# A minibinder against a Nudix hydrolase domain protein

Our target was a Nudix hydrolase domain-containing protein from Alphaproteobacteria. The site was a patch of strands and neighbouring loops, with aromatic side chains on the strands and several acidic ones in the loops.

The target sequence: MNCEETQCGPAGHGSNFALPIAPRPCKLESMTDSNSLPGAGCGAAIRDAHGRLLLIQRLKQPEAGAWGLPGGKIDFGERAEDTARREIEEELGVTIELTGLACIAETIDKGDGKHWVAPVYSARIVSGEPRVMEPKKHGGCGWFALDDLPDQITTPVKDYLASLEPAGPTG

The starting minibinder, 69 residues long: FPTEPVTVYEDERYRVVKWYDPRREVYKVKLFRKRGGREEEGEWQEFEFEEPMEEFLRELIARLRRRSQ

Structure prediction before any mutation:
Amino acid sequence: MNCEETQCGPAGHGSNFALPIAPRPCKLESMTDSNSLPGAGCGAAIRDAHGRLLLIQRLKQPEAGAWGLPGGKIDFGERAEDTARREIEEELGVTIELTGLACIAETIDKGDGKHWVAPVYSARIVSGEPRVMEPKKHGGCGWFALDDLPDQITTPVKDYLASLEPAGPTG
Amino acid sequence: FPTEPVTVYEDERYRVVKWYDPRREVYKVKLFRKRGGREEEGEWQEFEFEEPMEEFLRELIARLRRRSQ
Repeated sequence: MNCEETQCGPAGHGSNFALPIAPRPCKLESMTDSNSLPGAGCGAAIRDAHGRLLLIQRLKQPEAGAWGLPGGKIDFGERAEDTARREIEEELGVTIELTGLACIAETIDKGDGKHWVAPVYSARIVSGEPRVMEPKKHGGCGWFALDDLPDQITTPVKDYLASLEPAGPTG
Repeated sequence: FPTEPVTVYEDERYRVVKWYDPRREVYKVKLFRKRGGREEEGEWQEFEFEEPMEEFLRELIARLRRRSQ
């Protein structure tokens, strides 16, 4: 008897429990576990000799359409600095030198259910000319003066800009 | 699509050009800033596809107009 066999599940009711393809996003499940842990990313604030910032335009959520810092998810077992170098080469085709930690960027978007924590490294290009290497993810790249940023910028860019403001006692 | 820079916006403070670079196969945008009657080359961006570049241009020009008012 080859069980029906094709059935499988718990029992229960039919094997096609009626879940759509990959229907794990039941709200009840999210209420009972910690599937909403923050993600770990990293980014690079790459500046040129004129102080312009290199940005890429996102095509995917979160913040689709916005200009952001290049970077990405830290792979398990990878140090954040190595992630930054790897991601910039993958996204822009350039080699960078990290010159310090500029800030910790935090992207918390309740509407999208996203939470990311990312070190942002200051950097400069030491080899190559930036170009979009992943056109399915990014619509463009280029240099921006800090006083002429696009209207739509990502939270990590805003956090980076805030890290540049001095807390001087007076003007 | 033009392969030499074409001015698509200009005012007393800014000039914006666009073109297609056939050697790199990208669409390019460049901003010039005017100071004291002189133009200085400023920021540039490049795009793999025309639609993202045109959307960026509309937003850039709108932003520059607000700054020049």

Every structure and effect described here came from computation, and none from experiment.

In the starting model, the binder's fourth strand paired with the target strand containing C141 and W143. Binder residues Q45, F47 and F56 gathered around target W67, while R63, R66 and R67 on the binder's helix formed salt bridges with target D148 or D151.

Let us take the candidates in order, comparing each with its parent, the best design up to that point.

## 1. E43→K and Q45→M

Predicted binding after E43→K and Q45→M was sharply reduced. Both positions lay on the fourth strand. Binder E43 had rested against target W143, F144 and A145, hydrogen bonding to the A145 backbone. Binder Q45 had covered target W67, G142 and F144 and bonded to the W143 backbone. The candidate could not be placed reliably, so we had no new contacts to read and no way to divide the blame.

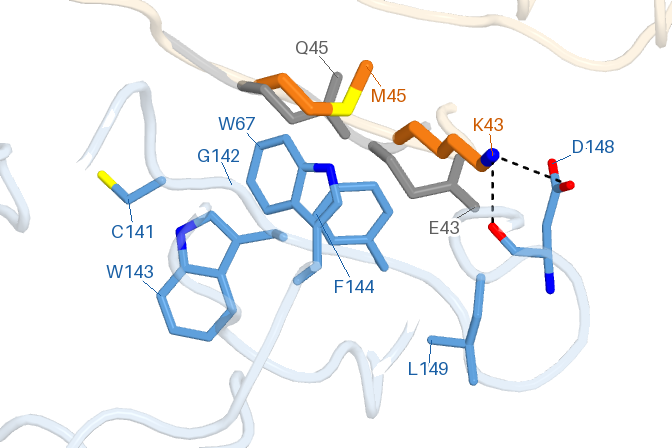
E43→K and Q45→M, with old side chains in gray, new ones in orange, and target residues including W67, W143, F144 and D148 in blue. These views use one predicted model apiece and draw its polar contacts as dashes; the description keeps to bonds found in a majority of the models.

## 2. P52→N and R67→L

Carrying P52→N and R67→L, the modelled complex appeared less stable than the parent. On the binder's helix, P52 had only grazed target Q57, and asparagine added no more than a brush with target L59. Binder R67 had formed a salt bridge with target D148, whereas leucine found no lasting contact. The missing charge pair seemed the likelier cause, although the two replacements were not separated.

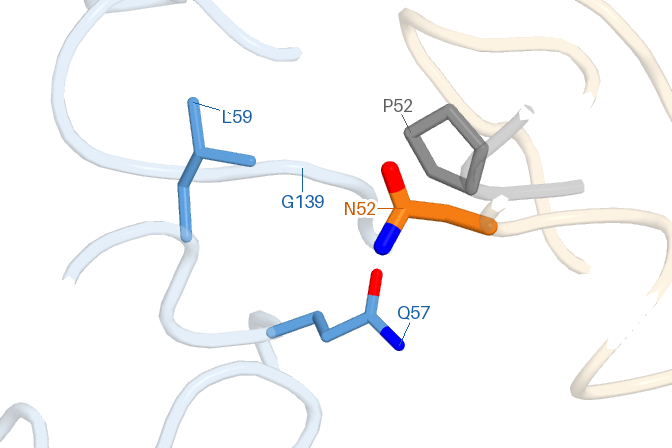
P52→N beside target Q57, L59 and G139.

## 3. R63→I

For R63→I, the computed verdict was a large loss. This helix arginine had also paired with target D148, and with isoleucine no dependable binding arrangement emerged. A short, branched hydrocarbon offers neither arginine's reach nor its charge, which suggested that the salt bridge helped anchor the helix.

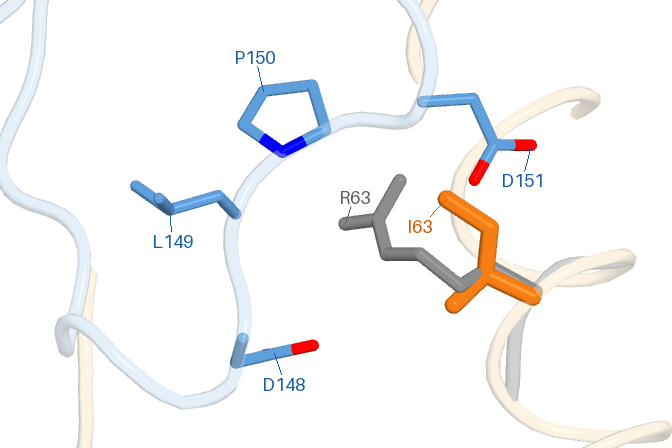
R63→I, laid onto the parent's pose, near target D148, P150 and D151.

## 4. E43→R

Binding after E43→R was predicted to fall steeply. Binder E43 had sat close to target D148, two negative charges together, so you might have expected a charge reversal to help. Yet the candidate had no convincing position on the target. The glutamate had also fitted against target W143, F144 and A145 and made a hydrogen bond there, and a longer, positive side chain perhaps could not use that space.

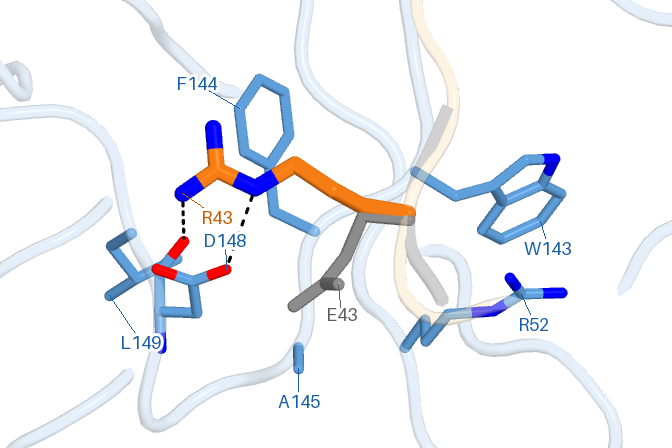
E43→R among target R52, W143, F144, A145 and D148.

## 5. G42→L and E43→Q

With G42→L and E43→Q, the predicted complex appeared more stable than the parent. Binder G42 had just skimmed target R52, and leucine extended that light contact to target W143, A145 and D148. Binder Q43 stayed against target F144, and its hydrogen bond went to the backbone of D148 in place of A145. Nearby, binder E41 gained a salt bridge with target R52.

Glutamine plausibly relieved the repulsion while keeping glutamate's size and polarity, but neither replacement could take the credit alone. Both were carried forward in the new parent.

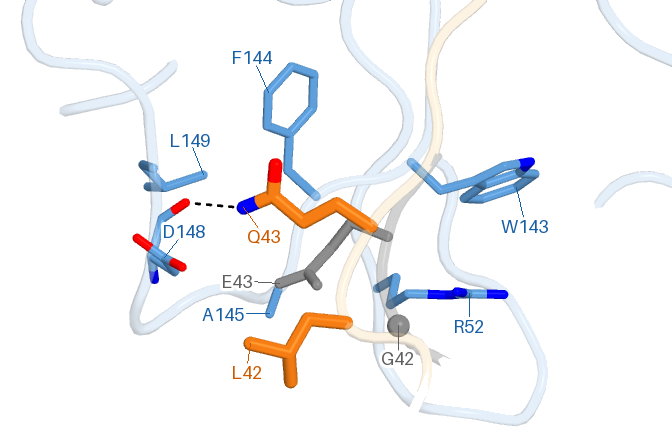
G42→L and E43→Q with target R52, F144, A145 and D148.

## 6. F49→Y and R63→M

Next came F49→Y with R63→M, and the predicted verdict was a heavy loss. Binder F49, in a loop, had made only glancing contact with target P135, while binder R63 had held its salt bridge to target D148. No trustworthy complex resulted. Methionine is long and flexible but uncharged, so the outcome agreed with a need for positive charge at 63, though the tyrosine may have contributed.

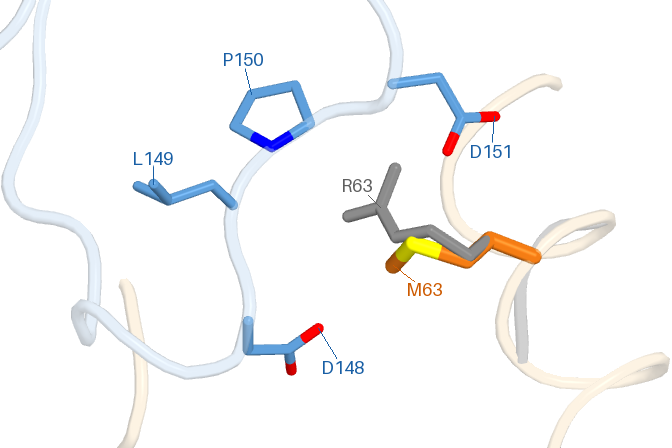
R63→M, superimposed on the parent's pose, beside target D148, L149 and D151.

## 7. Q45→D and R67→Q

Modelled binding after Q45→D and R67→Q was greatly reduced. Binder Q45 had lain against target W67, G142 and F144, and binder R67 had paired with target D148. The candidate's placement was too uncertain to show new contacts. Burying a carboxylate against aromatic rings is generally costly, and glutamine cannot form a salt bridge, so either replacement could have hurt.

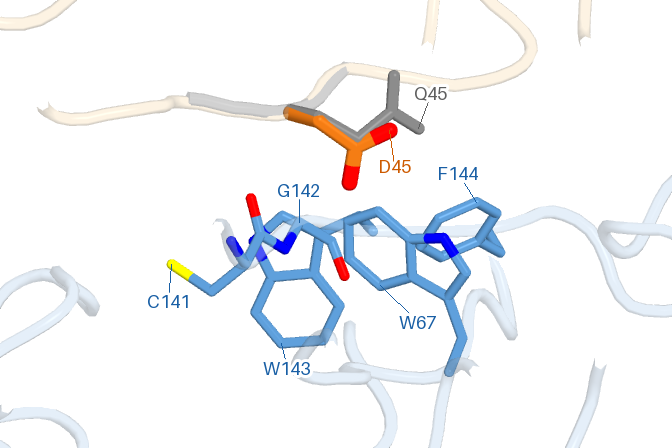
Q45→D, laid onto the parent's pose, facing target W67, G142 and F144.

## 8. R67→P

Carrying R67→P, the computed complex looked less stable than the parent. The salt bridge to target D148 disappeared, and proline made no persistent contact. Binder L42 settled against that aspartate, evidently without making up the difference. Proline can also disturb a helix, but the removal of charge was common to every replacement tried at this position.

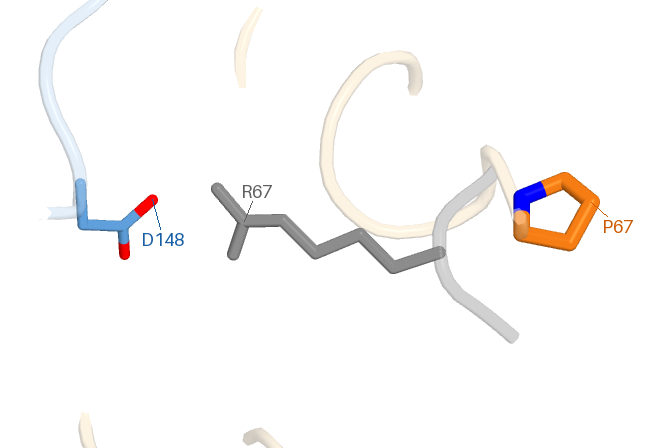
R67→P and target D148.

## 9. E46→G

On E46→G, the prediction was a large loss. Binder E46 had shared a main-chain hydrogen bond with target C141, and the glycine candidate could not be positioned with confidence. That contact alone did not explain the result, since glycine has the same backbone groups. Its flexibility, however, makes it a poor strand former, and it may have loosened the pairing.

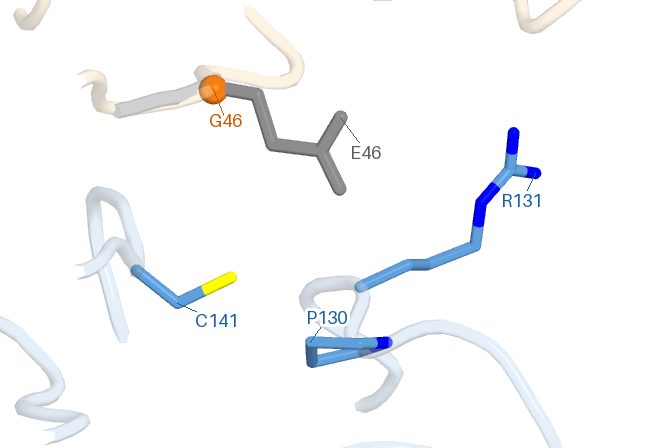
E46→G, overlaid on the parent's pose, near target P130, R131 and C141.

## 10. Q43→I

Expected binding after Q43→I dropped sharply. Binder Q43 had leaned on target F144 and hydrogen bonded to the backbone of target D148, while isoleucine yielded no reliable arrangement. Isoleucine generally suits strands, but its side chain cannot make a hydrogen bond. Taken with lysine and arginine, this suggested a position that preferred a polar group of about glutamine's size.

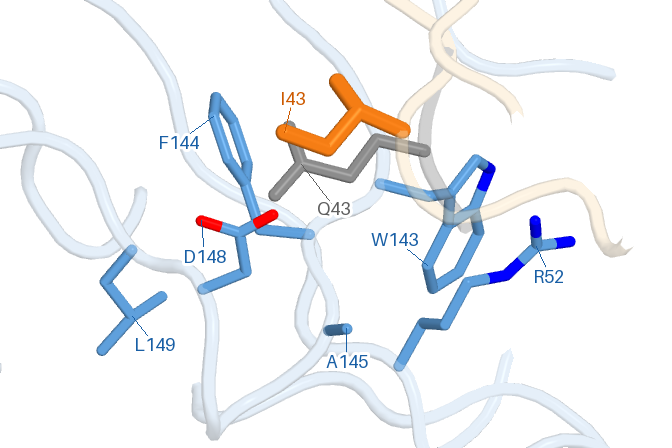
Q43→I, laid onto the parent's pose, among target F144, A145 and D148.

## 11. Q45→V

With Q45→V, the modelled complex appeared far more stable than the parent. Valine touched the same target residues as glutamine had: W67, G142 and F144. Along the strand, binder L42 gained close contact and a main-chain hydrogen bond with target A145, and binder E41 gained a backbone hydrogen bond to target R52. Binder W44 lost its packing against target W143.

Why might the same neighbours prefer valine? It is nonpolar, which suits an aromatic surface, and its branched shape favors a strand. It probably seated the strand better and allowed the pairing to extend. This candidate became the parent.

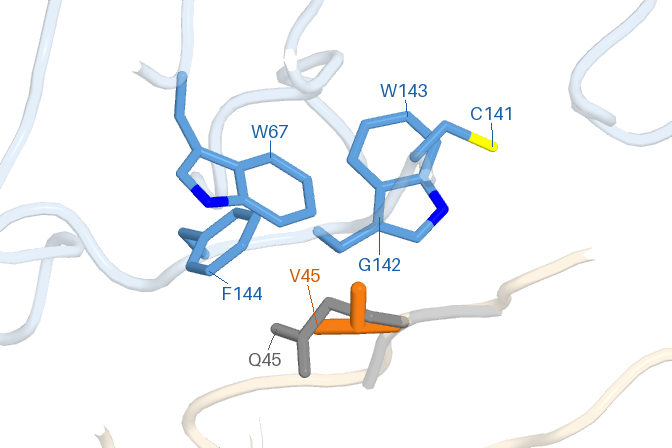
Q45→V against target W67, G142 and F144.

## 12. W44→D

For W44→D, the computed verdict was a gain. Both residues made the main-chain hydrogen bond with target W143, but aspartate also nestled against it, and binder E46 regained its packing with target C141. Removing the bulky indole may have let the strands fit together more comfortably. No new salt bridge appeared, so there was little reason to credit the charge. D44 was carried forward.

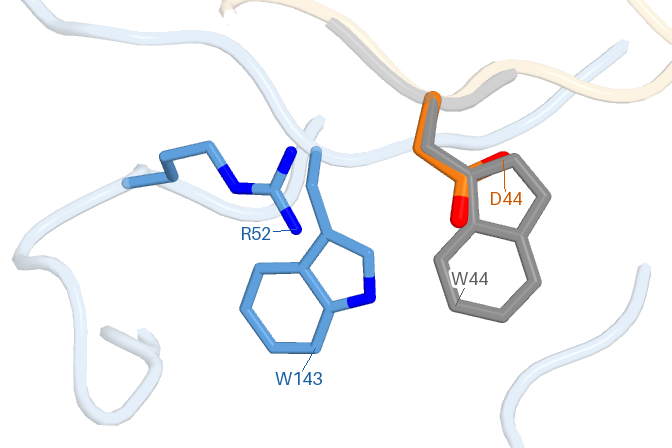
W44→D beside target R52 and W143.

## 13. F47→Y

Predicted binding after F47→Y was essentially unchanged. At the end of the fourth strand, binder F47 had rested on target W67 and G140. Tyrosine kept both, reached target G139 and Q57, and hydrogen bonded to the latter. The extra contacts brought no clear benefit, perhaps because a hydroxyl must give up water to make them. The parent kept F47.

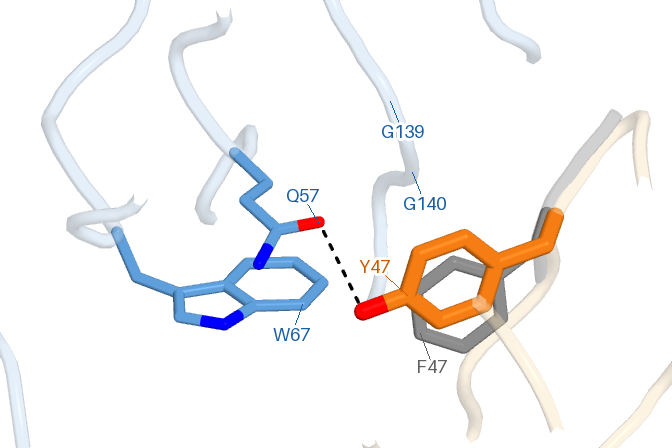
F47→Y with target Q57, W67, G139 and G140.

## 14. D44→F and F56→D

Carrying D44→F and F56→D, the complex was predicted to be far less stable than the parent. Binder F44 kept the main-chain bond to target W143 but lost the packing. On the helix, binder F56 had covered target W67 and F144, whereas aspartate hydrogen bonded to target Q57 and W67. Elsewhere, binder R63 gained a bond to the backbone of target L149, binder R24 lost one to target P130, and binder E46 no longer packed against target C141.

Putting a charge into the aromatic cluster seemed the likelier problem, but F56→D was never tested alone.

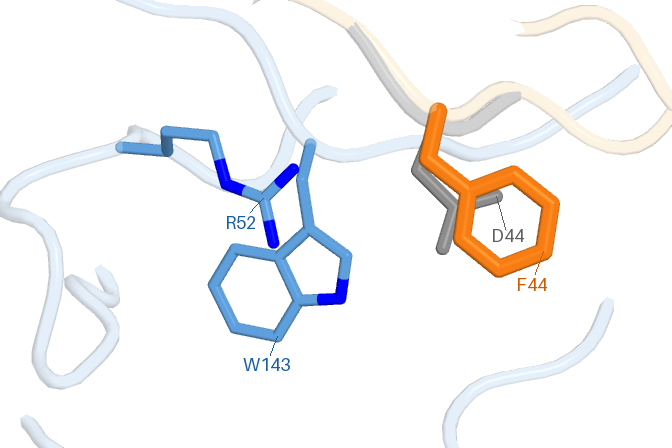
D44→F near target R52 and W143.

## 15. F56→Y

On F56→Y, the predicted verdict was neutral. Tyrosine stayed against target W67 but gave up phenylalanine's contact with target F144, while binder R24 gained a salt bridge with target E129. These changes may have offset each other, or an aromatic ring on target W67 may have been enough. The parent kept F56.

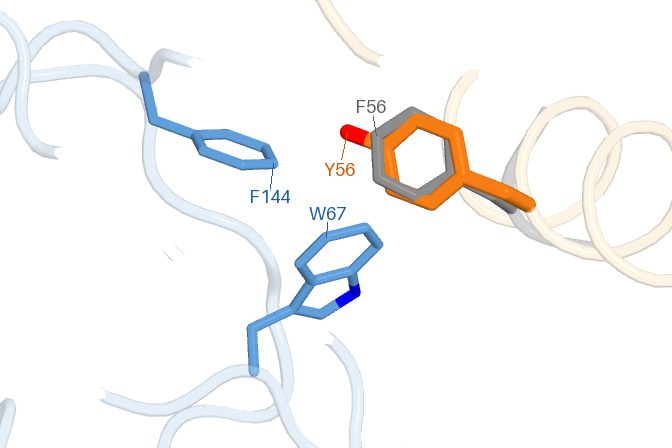
F56→Y beside target W67 and F144.

## 16. D44→Y

Computed binding after D44→Y was about the same. Tyrosine preserved the main-chain bond with target W143 without aspartate's packing, and binder E46 lost its packing with target C141. Binder R24 moved away from the like charge of target R131 and paired with target E129. Position 44 therefore seemed to require neither a negative charge nor a small side chain, and the contacts left it unclear why tryptophan had fared worse. The parent kept D44.

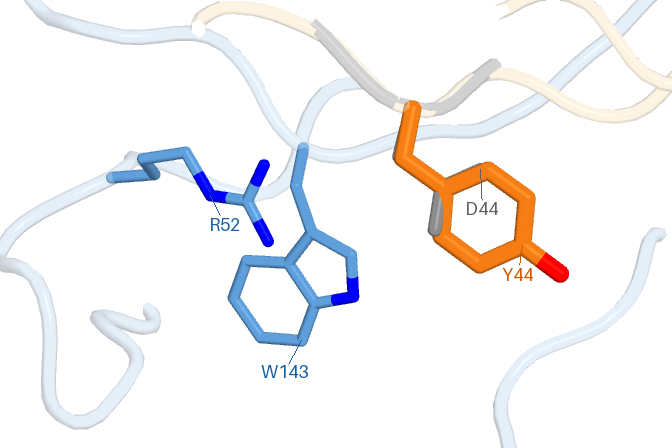
D44→Y with target R52 and W143.

## The resulting design

The best design overall was candidate 12: FPTEPVTVYEDERYRVVKWYDPRREVYKVKLFRKRGGREEELQDVEFEFEEPMEEFLRELIARLRRRSQ

It carried G42→L, E43→Q, W44→D and Q45→V, all on the fourth strand. Its predicted binding ranked far above that of the start, and its interface was modelled with confidence.

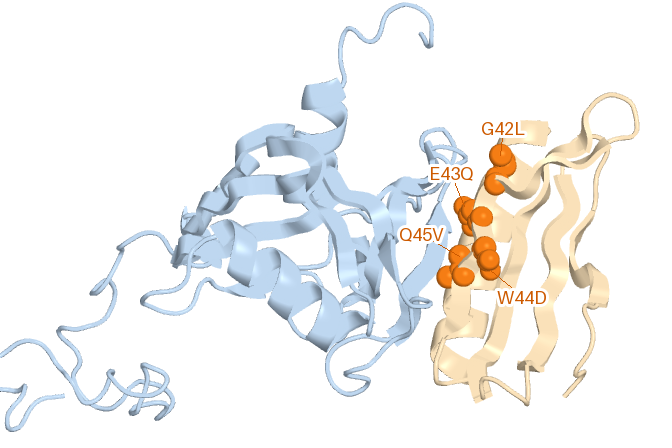
The whole final complex, with the target in pale blue, the binder in pale orange, and side chains that differ from the start as orange spheres.

## What this target wanted from a binder

The predictions favored a binder strand paired with the target's backbone, with binder positions 42, 44, 46 and 48 bonding to target A145, W143, C141 and G139. Position 45 did best with valine, small, branched and nonpolar, against target W67 and F144. Position 43 did best with neutral, polar glutamine, in company with leucine at 42. Position 44 accepted aspartate or tyrosine, with tryptophan less favored.

Around that strand, the predictions favored aromatic rings at binder 47 and 56 to meet target W67, with phenylalanine and tyrosine about equal. They also favored arginines at binder 63 and 67, facing the target's acidic loop around D148.

They argued against glycine at binder 46, against positive residues or isoleucine at 43, and against removing either of those arginines. Aspartate at binder 45 or 56, facing the target's aromatic patch, also looked worth avoiding, although that evidence came only from paired replacements.